The starting design is an 86-residue helical minibinder that finds no well-defined position against its target, the ribosomal processing cysteine protease Prp from Bacillota. All structures and outcomes here are computed, and none has been confirmed by experiment.

Target sequence: MLKVQLLRKHDEPDLADPGRVPVGILVGFKVLGHAGFAEHGQDIVCAGVSALAQGALLGLQDVLGDKVSFRKQPGYLEVELDVKDAGELAPRTVLRTLELGLLSIARAYSTYIDVAYQDID

Starting binder sequence: SASEELLELLKEIMKALMQAVKEMKEELGEGLTKEKDKAIKDLVASAGKGIVKVASEKFKDMGDKEKIKEFKDYVDDALEKIKKDN

The predicted pose of the binder on its target:
Amino acid sequence: MLKVQLLRKHDEPDLADPGRVPVGILVGFKVLGHAGFAEHGQDIVCAGVSALAQGALLGLQDVLGDKVSFRKQPGYLEVELDVKDAGELAPRTVLRTLELGLLSIARAYSTYIDVAYQDID
Amino acid sequence: SASEELLELLKEIMKALMQAVKEMKEELGEGLTKEKDKAIKDLVASAGKGIVKVASEKFKDMGDKEKIKEFKDYVDDALEKIKKDN
């Protein structure tokens, strides 16, 4: 089973307006999984997630250059941005693409992939 | 087939990219300058090329090079729609 964590950071609560709901923005992602083929459905999910995640990394690097923090190893990819960079139009679009694509994959292949949000401060 | 299922999944990924672009342009509304529109188009083209690169490696590993061309054509068509949508 692939495990994907969408890293999310919330703005600070506004004490002068306690009814305001904090806004969360994506600041990165982690993909953890097996490096080999196990089952037909898992092979397809691994390929789709790999294409999506590596495409996102390349897109972020094209826009932000060395401001993109990442660690890449067999079966592991981690990408992280400072919150101010993640809030810019182009990085937001790339991370939203990743989110929508991963949710679509997870809906179709729920037994092969787990997508969760990890809130960070 | 496995390669046909992968092709359909990759098309869904490209649809997600197109939807994200649509959402960003709607959010900007009248704030969508020519400079921001070009930045979005350049980003989408770069992300699309990255997806094609990885997909091509996977189709090659499956022994189905025909799907590489089919997906590449799909991505090129999608990118042209973004360029025409001002």
């Amino acid at each position: 089973m692939l495990k994907v964590q969408l890293l999310r950071k919330h703005d600070e609560p506004d004490l002068a307006d306690p009814g305001r709901v904090p806004v969360g923005i994506l600041v990165g992602f982690k993909v953890l999984g097996h490096a080999g083929f196990a089952e037909h459905g898992q092979d397809i999910v691994c390929a789709g997630v790999s294409a999506l995640a590596q495409g996102a990394l390349l897109g972020l690097q094209d826009v932000l250059g060395d401001k993109v923090s990442f660690r890449k190893q067999p079966g592991y990819l981690e990408v992280e941005l400072d919150v101010k960079d993640a809030g810019e139009l182009a990085p937001r679009t790339v991370l939203r693409t990743l989110e929508l694509g991963l949710l679509s994959i997870a809906r179709a292949y729920s037994t092969y992939i787990d997508v969760a949000y990890q809130d960070i401060d | 087939s496995a390669s046909e299922e992968l092709l359909e999944l990759l098309k869904e990924i490209m649809k997600a990219l197109m939807q994200a672009v649509k959402e960003m342009k709607e959010e900007l509304g009248e704030g969508l300058t020519k400079e921001k529109d070009k930045a979005i188009k350049d980003l989408v083209a770069s992300a699309g090329k990255g997806i094609v690169k990885v997909a091509s490696e996977k189709f090659k590993d499956m022994g189905d090079k025909e799907k590489i061309k089919e997906f590449k054509d799909y991505v090129d068509d999608a990118l042209e729609k973004i360029k025409k949508d001002n």

Each round makes substitutions in the parent sequence, the best binder so far, and is judged against it. Residues belong to the binder unless marked as the target's.

Round 1. What does Glu5Ala do? It removes a negative charge from helix 1, where Glu5 has no contacts that can be reliably assigned.

Result: Predicted binding is essentially unchanged, and the parent sequence stays. The binder still has no settled placement, so contacts offer no explanation.

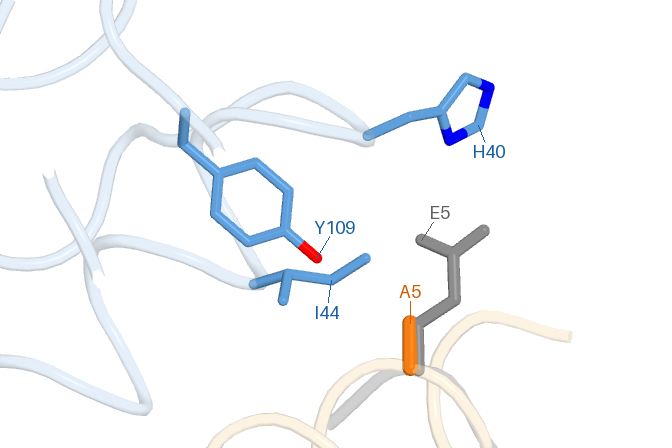
Glu5Ala near target His40, Ile44 and Tyr109, with the old side chain gray, the new one orange and target residues blue. Here and below, any dashes link polar atoms that lie close in one sampled model; some don't hold up in repeat predictions, and the text doesn't count them.

Round 2. How does Met24Val fare? A short, branched side chain replaces a flexible helix 1 methionine whose partners are likewise uncertain.

Result: Predicted affinity is about the same, and the substitution is set aside. Val24 rests against target Leu89 and Thr93, but these contacts bring no clear advantage.

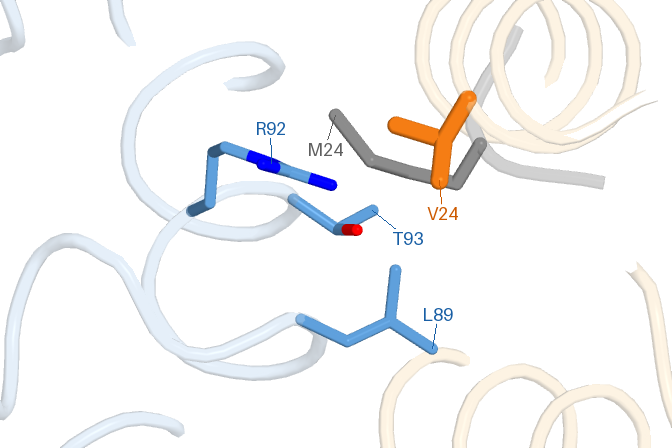
Met24Val beside target Leu89, Arg92 and Thr93.

Round 3. What follows from Ile13Ser? Small, polar serine replaces a hydrophobic helix 1 residue that has no dependable position against the target.

Result: Predicted binding is improved, and this variant becomes the parent sequence. The binder now has a defined placement, with Ser13 against target Leu52. A smaller side chain may ease the fit in this particular sequence, though that contact alone does not explain the gain.

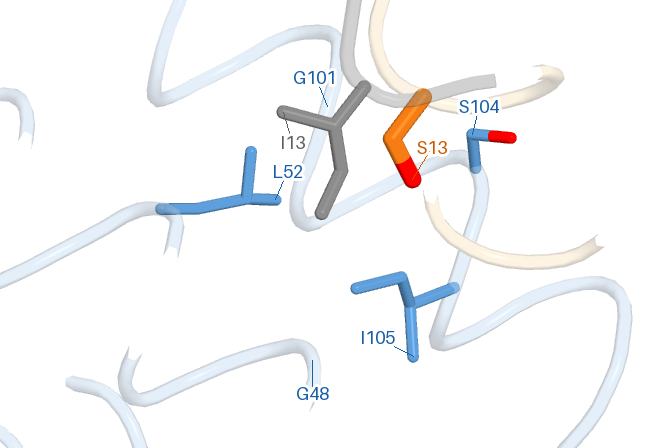
Ile13Ser among target Gly48, Leu52, Gly101, Ser104 and Ile105.

Round 4. What is the effect of Glu27Asp? Glu27, in helix 1, forms a salt bridge with target Arg92, and aspartate carries the same charge on a shorter arm.

Result: Predicted affinity decreases, so Glu27 stays. The binder's placement becomes uncertain. Aspartate's poor tendency to form helices may contribute.

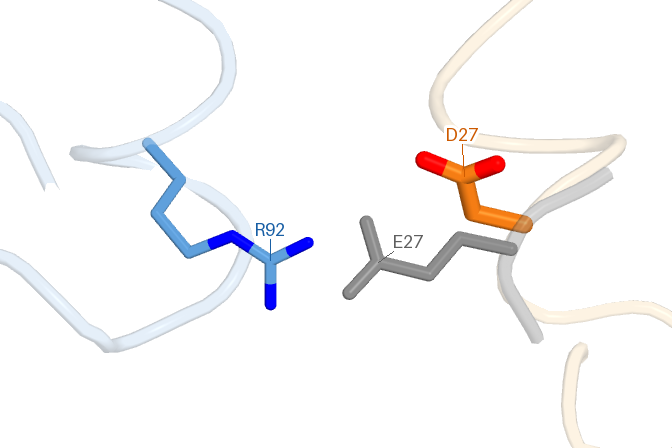
Glu27Asp next to target Arg92.

Round 5. How do Ala2Gly and Leu6His act together? Near the start of helix 1, Ala2 grazes target His40 and Ile44, while Leu6 lies against target Ala47.

Result: The variant is expected to be a weaker binder and is dropped. It has no clear docking position. Glycine may loosen the helix, and histidine may suit the nonpolar patch less well than leucine, but their effects cannot be separated.

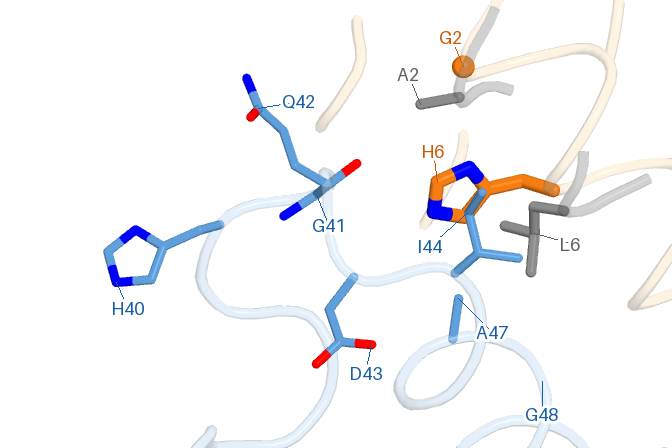
Ala2Gly and Leu6His with target His40, Gln42, Ile44 and Ala47.

Round 6. What does Val54Gln do? Val54, in helix 2, touches target Ala51 and Gln54, and glutamine is longer and more polar.

Result: Predicted binding is reduced, and Val54 is retained. The variant cannot be placed reliably. A compact nonpolar group probably fits this face of the target helix better than an amide that needs hydrogen-bond partners.

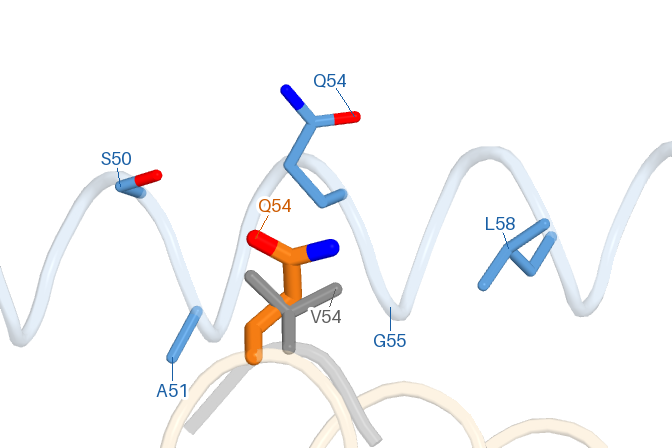
Val54Gln facing target Ser50, Ala51, Gln54 and Leu58.

Round 7. What happens with Ser13Arg plus Glu23Tyr? In helix 1, Ser13 meets target Leu52, and Glu23 makes a salt bridge with target Arg96.

Result: Predicted affinity decreases sharply, and neither substitution is kept. No well-defined complex emerges. Arginine may force a bulky charge into hydrophobic surroundings, while tyrosine gives up the charge pairing; either or both could be responsible.

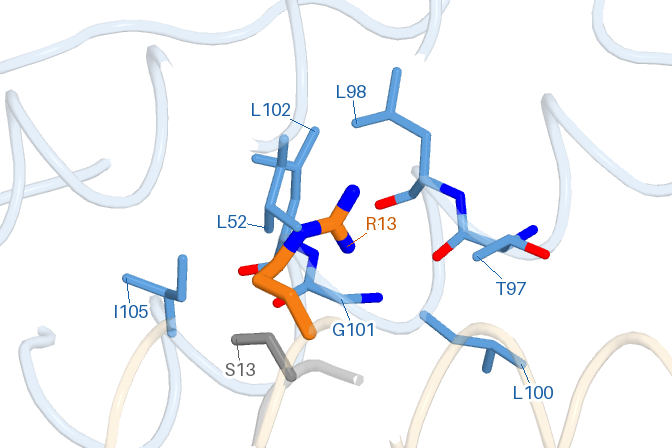
Ser13Arg, with the variant overlaid on the parent's pose, near target Leu52, Thr97, Gly101 and Ile105.

Round 8. Does Ala16Ser make a difference? It adds a hydroxyl to a helix 1 residue that sits against target Leu100.

Result: This is expected to be a weaker binder, so Ala16 remains. The binding position is no longer clear. The hydroxyl is plausibly a poor neighbor for leucine, and serine also supports a helix less well than alanine.

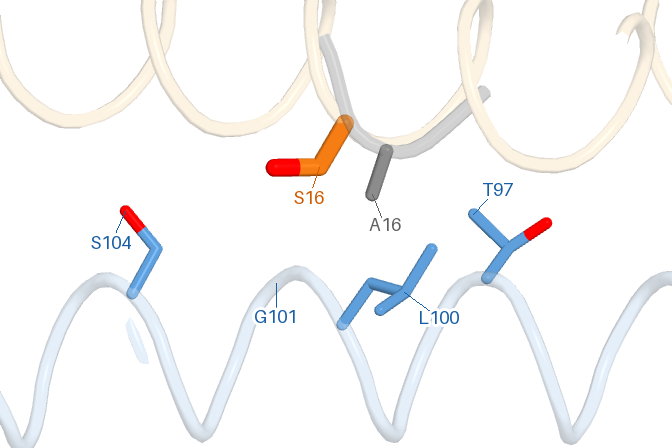
Ala16Ser beside target Thr97, Leu100, Gly101 and Ser104.

Round 9. How does Ile51Val compare? It trims a carbon from a helix 2 side chain that covers target Ala51, Leu52 and Gly55.

Result: Predicted binding is reduced, and the parent sequence stands. The variant lacks a trustworthy placement. Alanine and glycine leave room on the target's surface, which isoleucine may fill better than valine.

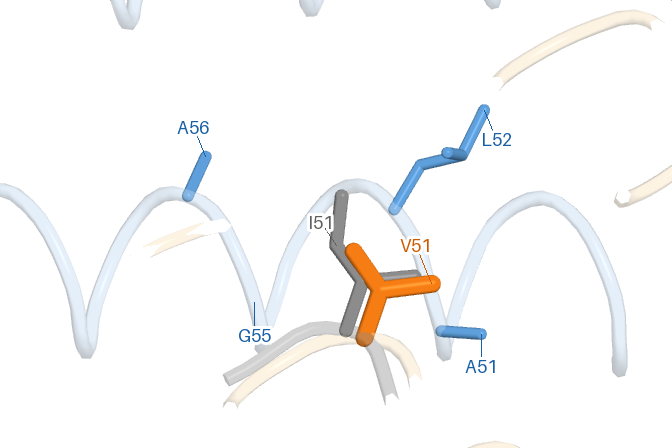
Ile51Val opposite target Ala51, Leu52, Gly55 and Ala56.

Round 10. What comes of Leu6Tyr with Lys58Met? Leu6 in helix 1 and Lys58 in helix 2 both lean on target Ala47.

Result: The variant is expected to be a much weaker binder and is discarded. Its position on the target is unresolved. The tyrosine ring might crowd the site, and methionine removes a charged, hydrogen-bonding tip, but the pair does not reveal which matters.

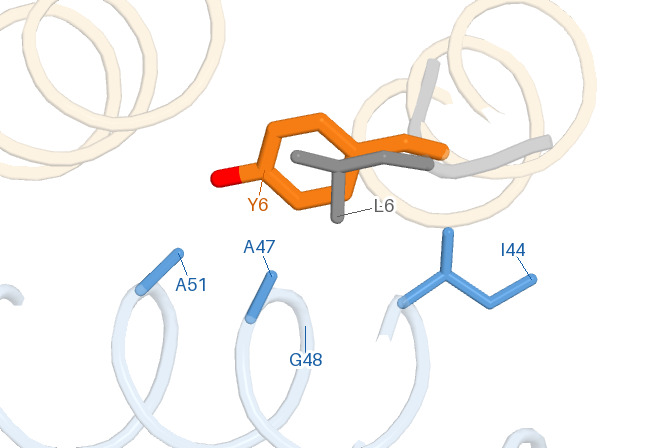
Leu6Tyr near target Ile44, Ala47, Gly48 and Ala51.

Round 11. What does Lys58His do alone? A compact polar ring replaces the flexible helix 2 side chain next to target Ala47.

Result: Predicted affinity increases greatly, and His58 joins the parent sequence. It keeps the contact with target Ala47, and both touches and hydrogen-bonds to target Ser50. Ala2 and Met62 now meet target Gln42, and Leu6 reaches target Ile44, while Glu5 loses a hydrogen bond to target His40. The ring probably anchors this end of the interface by combining close packing with a directional polar bond.

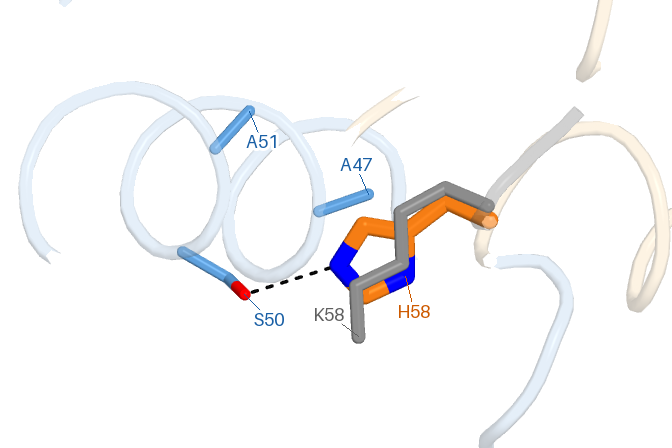
Lys58His with target Ala47, Ser50 and Ala51.

Round 12. How do Ser13Ile and Leu43Ala fare together? Ser13, in helix 1, touches target Leu52. Leu43, in helix 2, lies among target Leu60, Val63, Ala90, Pro91 and Val94.

Result: Predicted binding is improved, and both substitutions are carried forward. The restored Ile13 contacts target Gly48, Leu52 and Ile105, while Ala43 sits on target Ala90 and Thr93. Met24 trades target Leu89 for target Arg96, and Lys53 gains target Leu58. Leu9 loses target Ile105, and Ala16 loses target Thr97.

A smaller residue at position 43 may let the helices settle so that isoleucine fits at 13. Neither substitution can be credited alone, and serine's advantage in round 3 suggests that the preference at 13 could depend on the surrounding sequence.

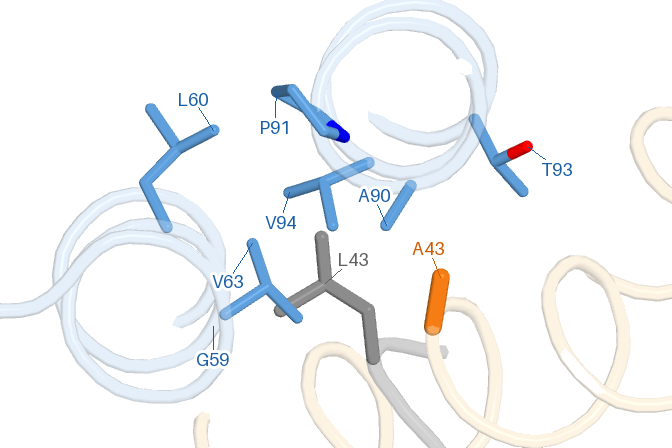
Leu43Ala among target Leu60, Val63, Ala90, Pro91, Thr93 and Val94.

Round 13. What is the effect of Leu17Phe? It puts an aromatic ring where helix 1 meets target Thr97.

Result: Predicted affinity holds roughly level, and Leu17 stays. Phe17 keeps that contact and adds target Leu52, while Leu9 regains target Ile105. There seems to be room for the ring, but extra contact need not bring a benefit.

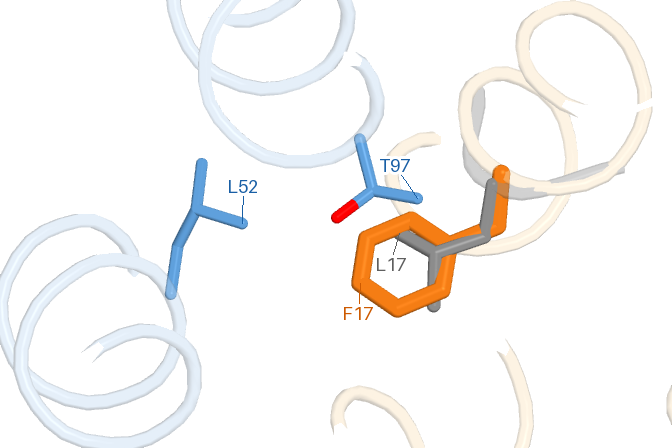
Leu17Phe beside target Leu52 and Thr97.

Round 14. What happens with Met24Leu and Met62Asp? Met24, in helix 1, lies against target Arg92, Thr93 and Arg96. Met62, in helix 2, only brushes target Gly41, Gln42, Ile44 and Ala47.

Result: Predicted binding is greatly reduced, so both methionines remain. Leu24 keeps the same partners, but Asp62 makes no consistent contact. Ala2 loses target Gln42 and Lys53 loses target Leu58, while Leu9 gains target Ile105 and the binder's Ala47 gains target Val94. This casts suspicion on the new charge at position 62, although that substitution is not tested alone.

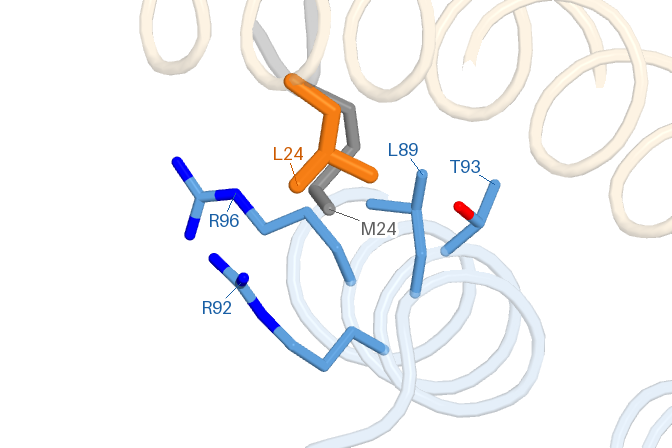
Met24Leu near target Leu89, Arg92, Thr93 and Arg96.

Round 15. How does the binder respond to Ala20Asp with Ala43Trp? Ala20, in helix 1, rests on target Arg96 and Thr97, and Ala43, in helix 2, on target Ala90 and Thr93.

Result: Predicted affinity decreases steeply, and the parent sequence is kept. The binder no longer has a definite seat. Both alanines appear to occupy tight spaces, where a buried charge or a large ring could be costly, but the blame cannot be divided.

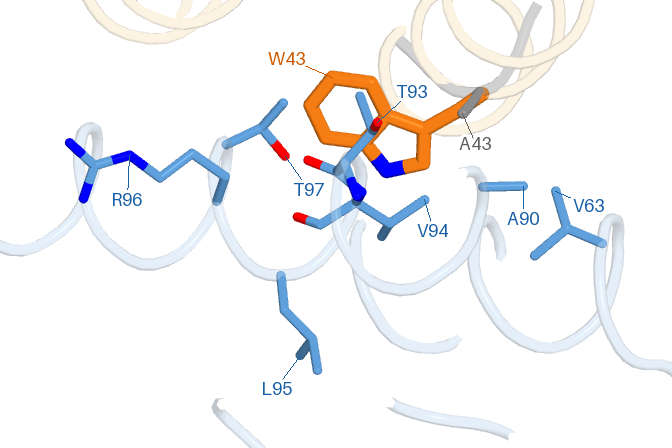
Ala43Trp, with the variant overlaid on the parent's pose, near target Val63, Ala90, Thr93 and Val94.

Round 16. What does Glu27Ser do? A short neutral side chain replaces the helix 1 glutamate paired with target Arg92.

Result: Predicted binding is about unchanged, and the substitution is not adopted. Ser27 has no lasting target contact, Met24 loses target Arg96, and Leu9 gains target Ile105. The salt bridge seems dispensable here, so its loss alone is unlikely to explain round 4, although the parent sequences differ.

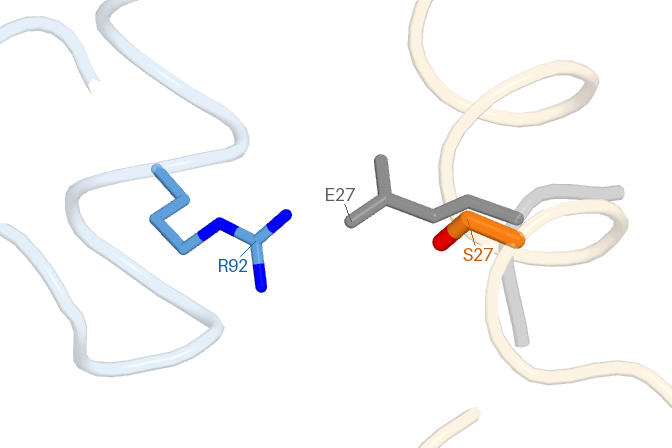
Glu27Ser next to target Arg92.

The best design overall comes from round 12. It has a well-defined modelled interface and is expected to be a much stronger binder than the start. Because position 13 returns to isoleucine, it differs from the start only by Leu43Ala and Lys58His.

Final binder sequence: SASEELLELLKEIMKALMQAVKEMKEELGEGLTKEKDKAIKDAVASAGKGIVKVASEHFKDMGDKEKIKEFKDYVDDALEKIKKDN

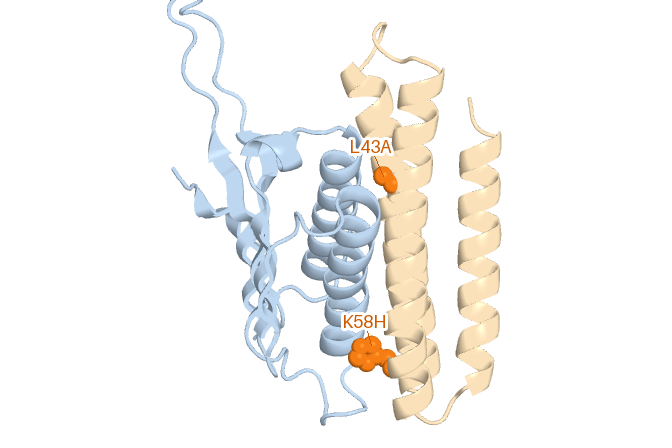
The final complex, with the target pale blue, the binder pale orange and the side chains changed by Leu43Ala and Lys58His as orange spheres.

Against Prp, the predictions favor two helices presenting a largely nonpolar face. On helix 1, Leu6 and Leu9 cover target Ile44, Ile13 meets target Leu52 and Ile105, and the small Ala16 and Ala20 sit against target Leu100 and Thr97 respectively. Position 17 accepts leucine or phenylalanine. On helix 2, the hydrophobic Ile51 and Val54 are preferred around target Ala51, and a small Ala43 does well in combination with Ile13.

The best-supported polar feature is histidine at 58, hydrogen-bonded to target Ser50. Glu23 and Glu27 pair with target Arg96 and Arg92, although serine serves about equally well at 27.

The predictions disfavor serine at 16, aspartate at 27, valine at 51 and glutamine at 54. With less certainty, because the substitutions come in pairs, they also argue against glycine at 2, polar rings at 6, arginine at 13, aspartate at 20 or 62, tyrosine at 23 and tryptophan at 43.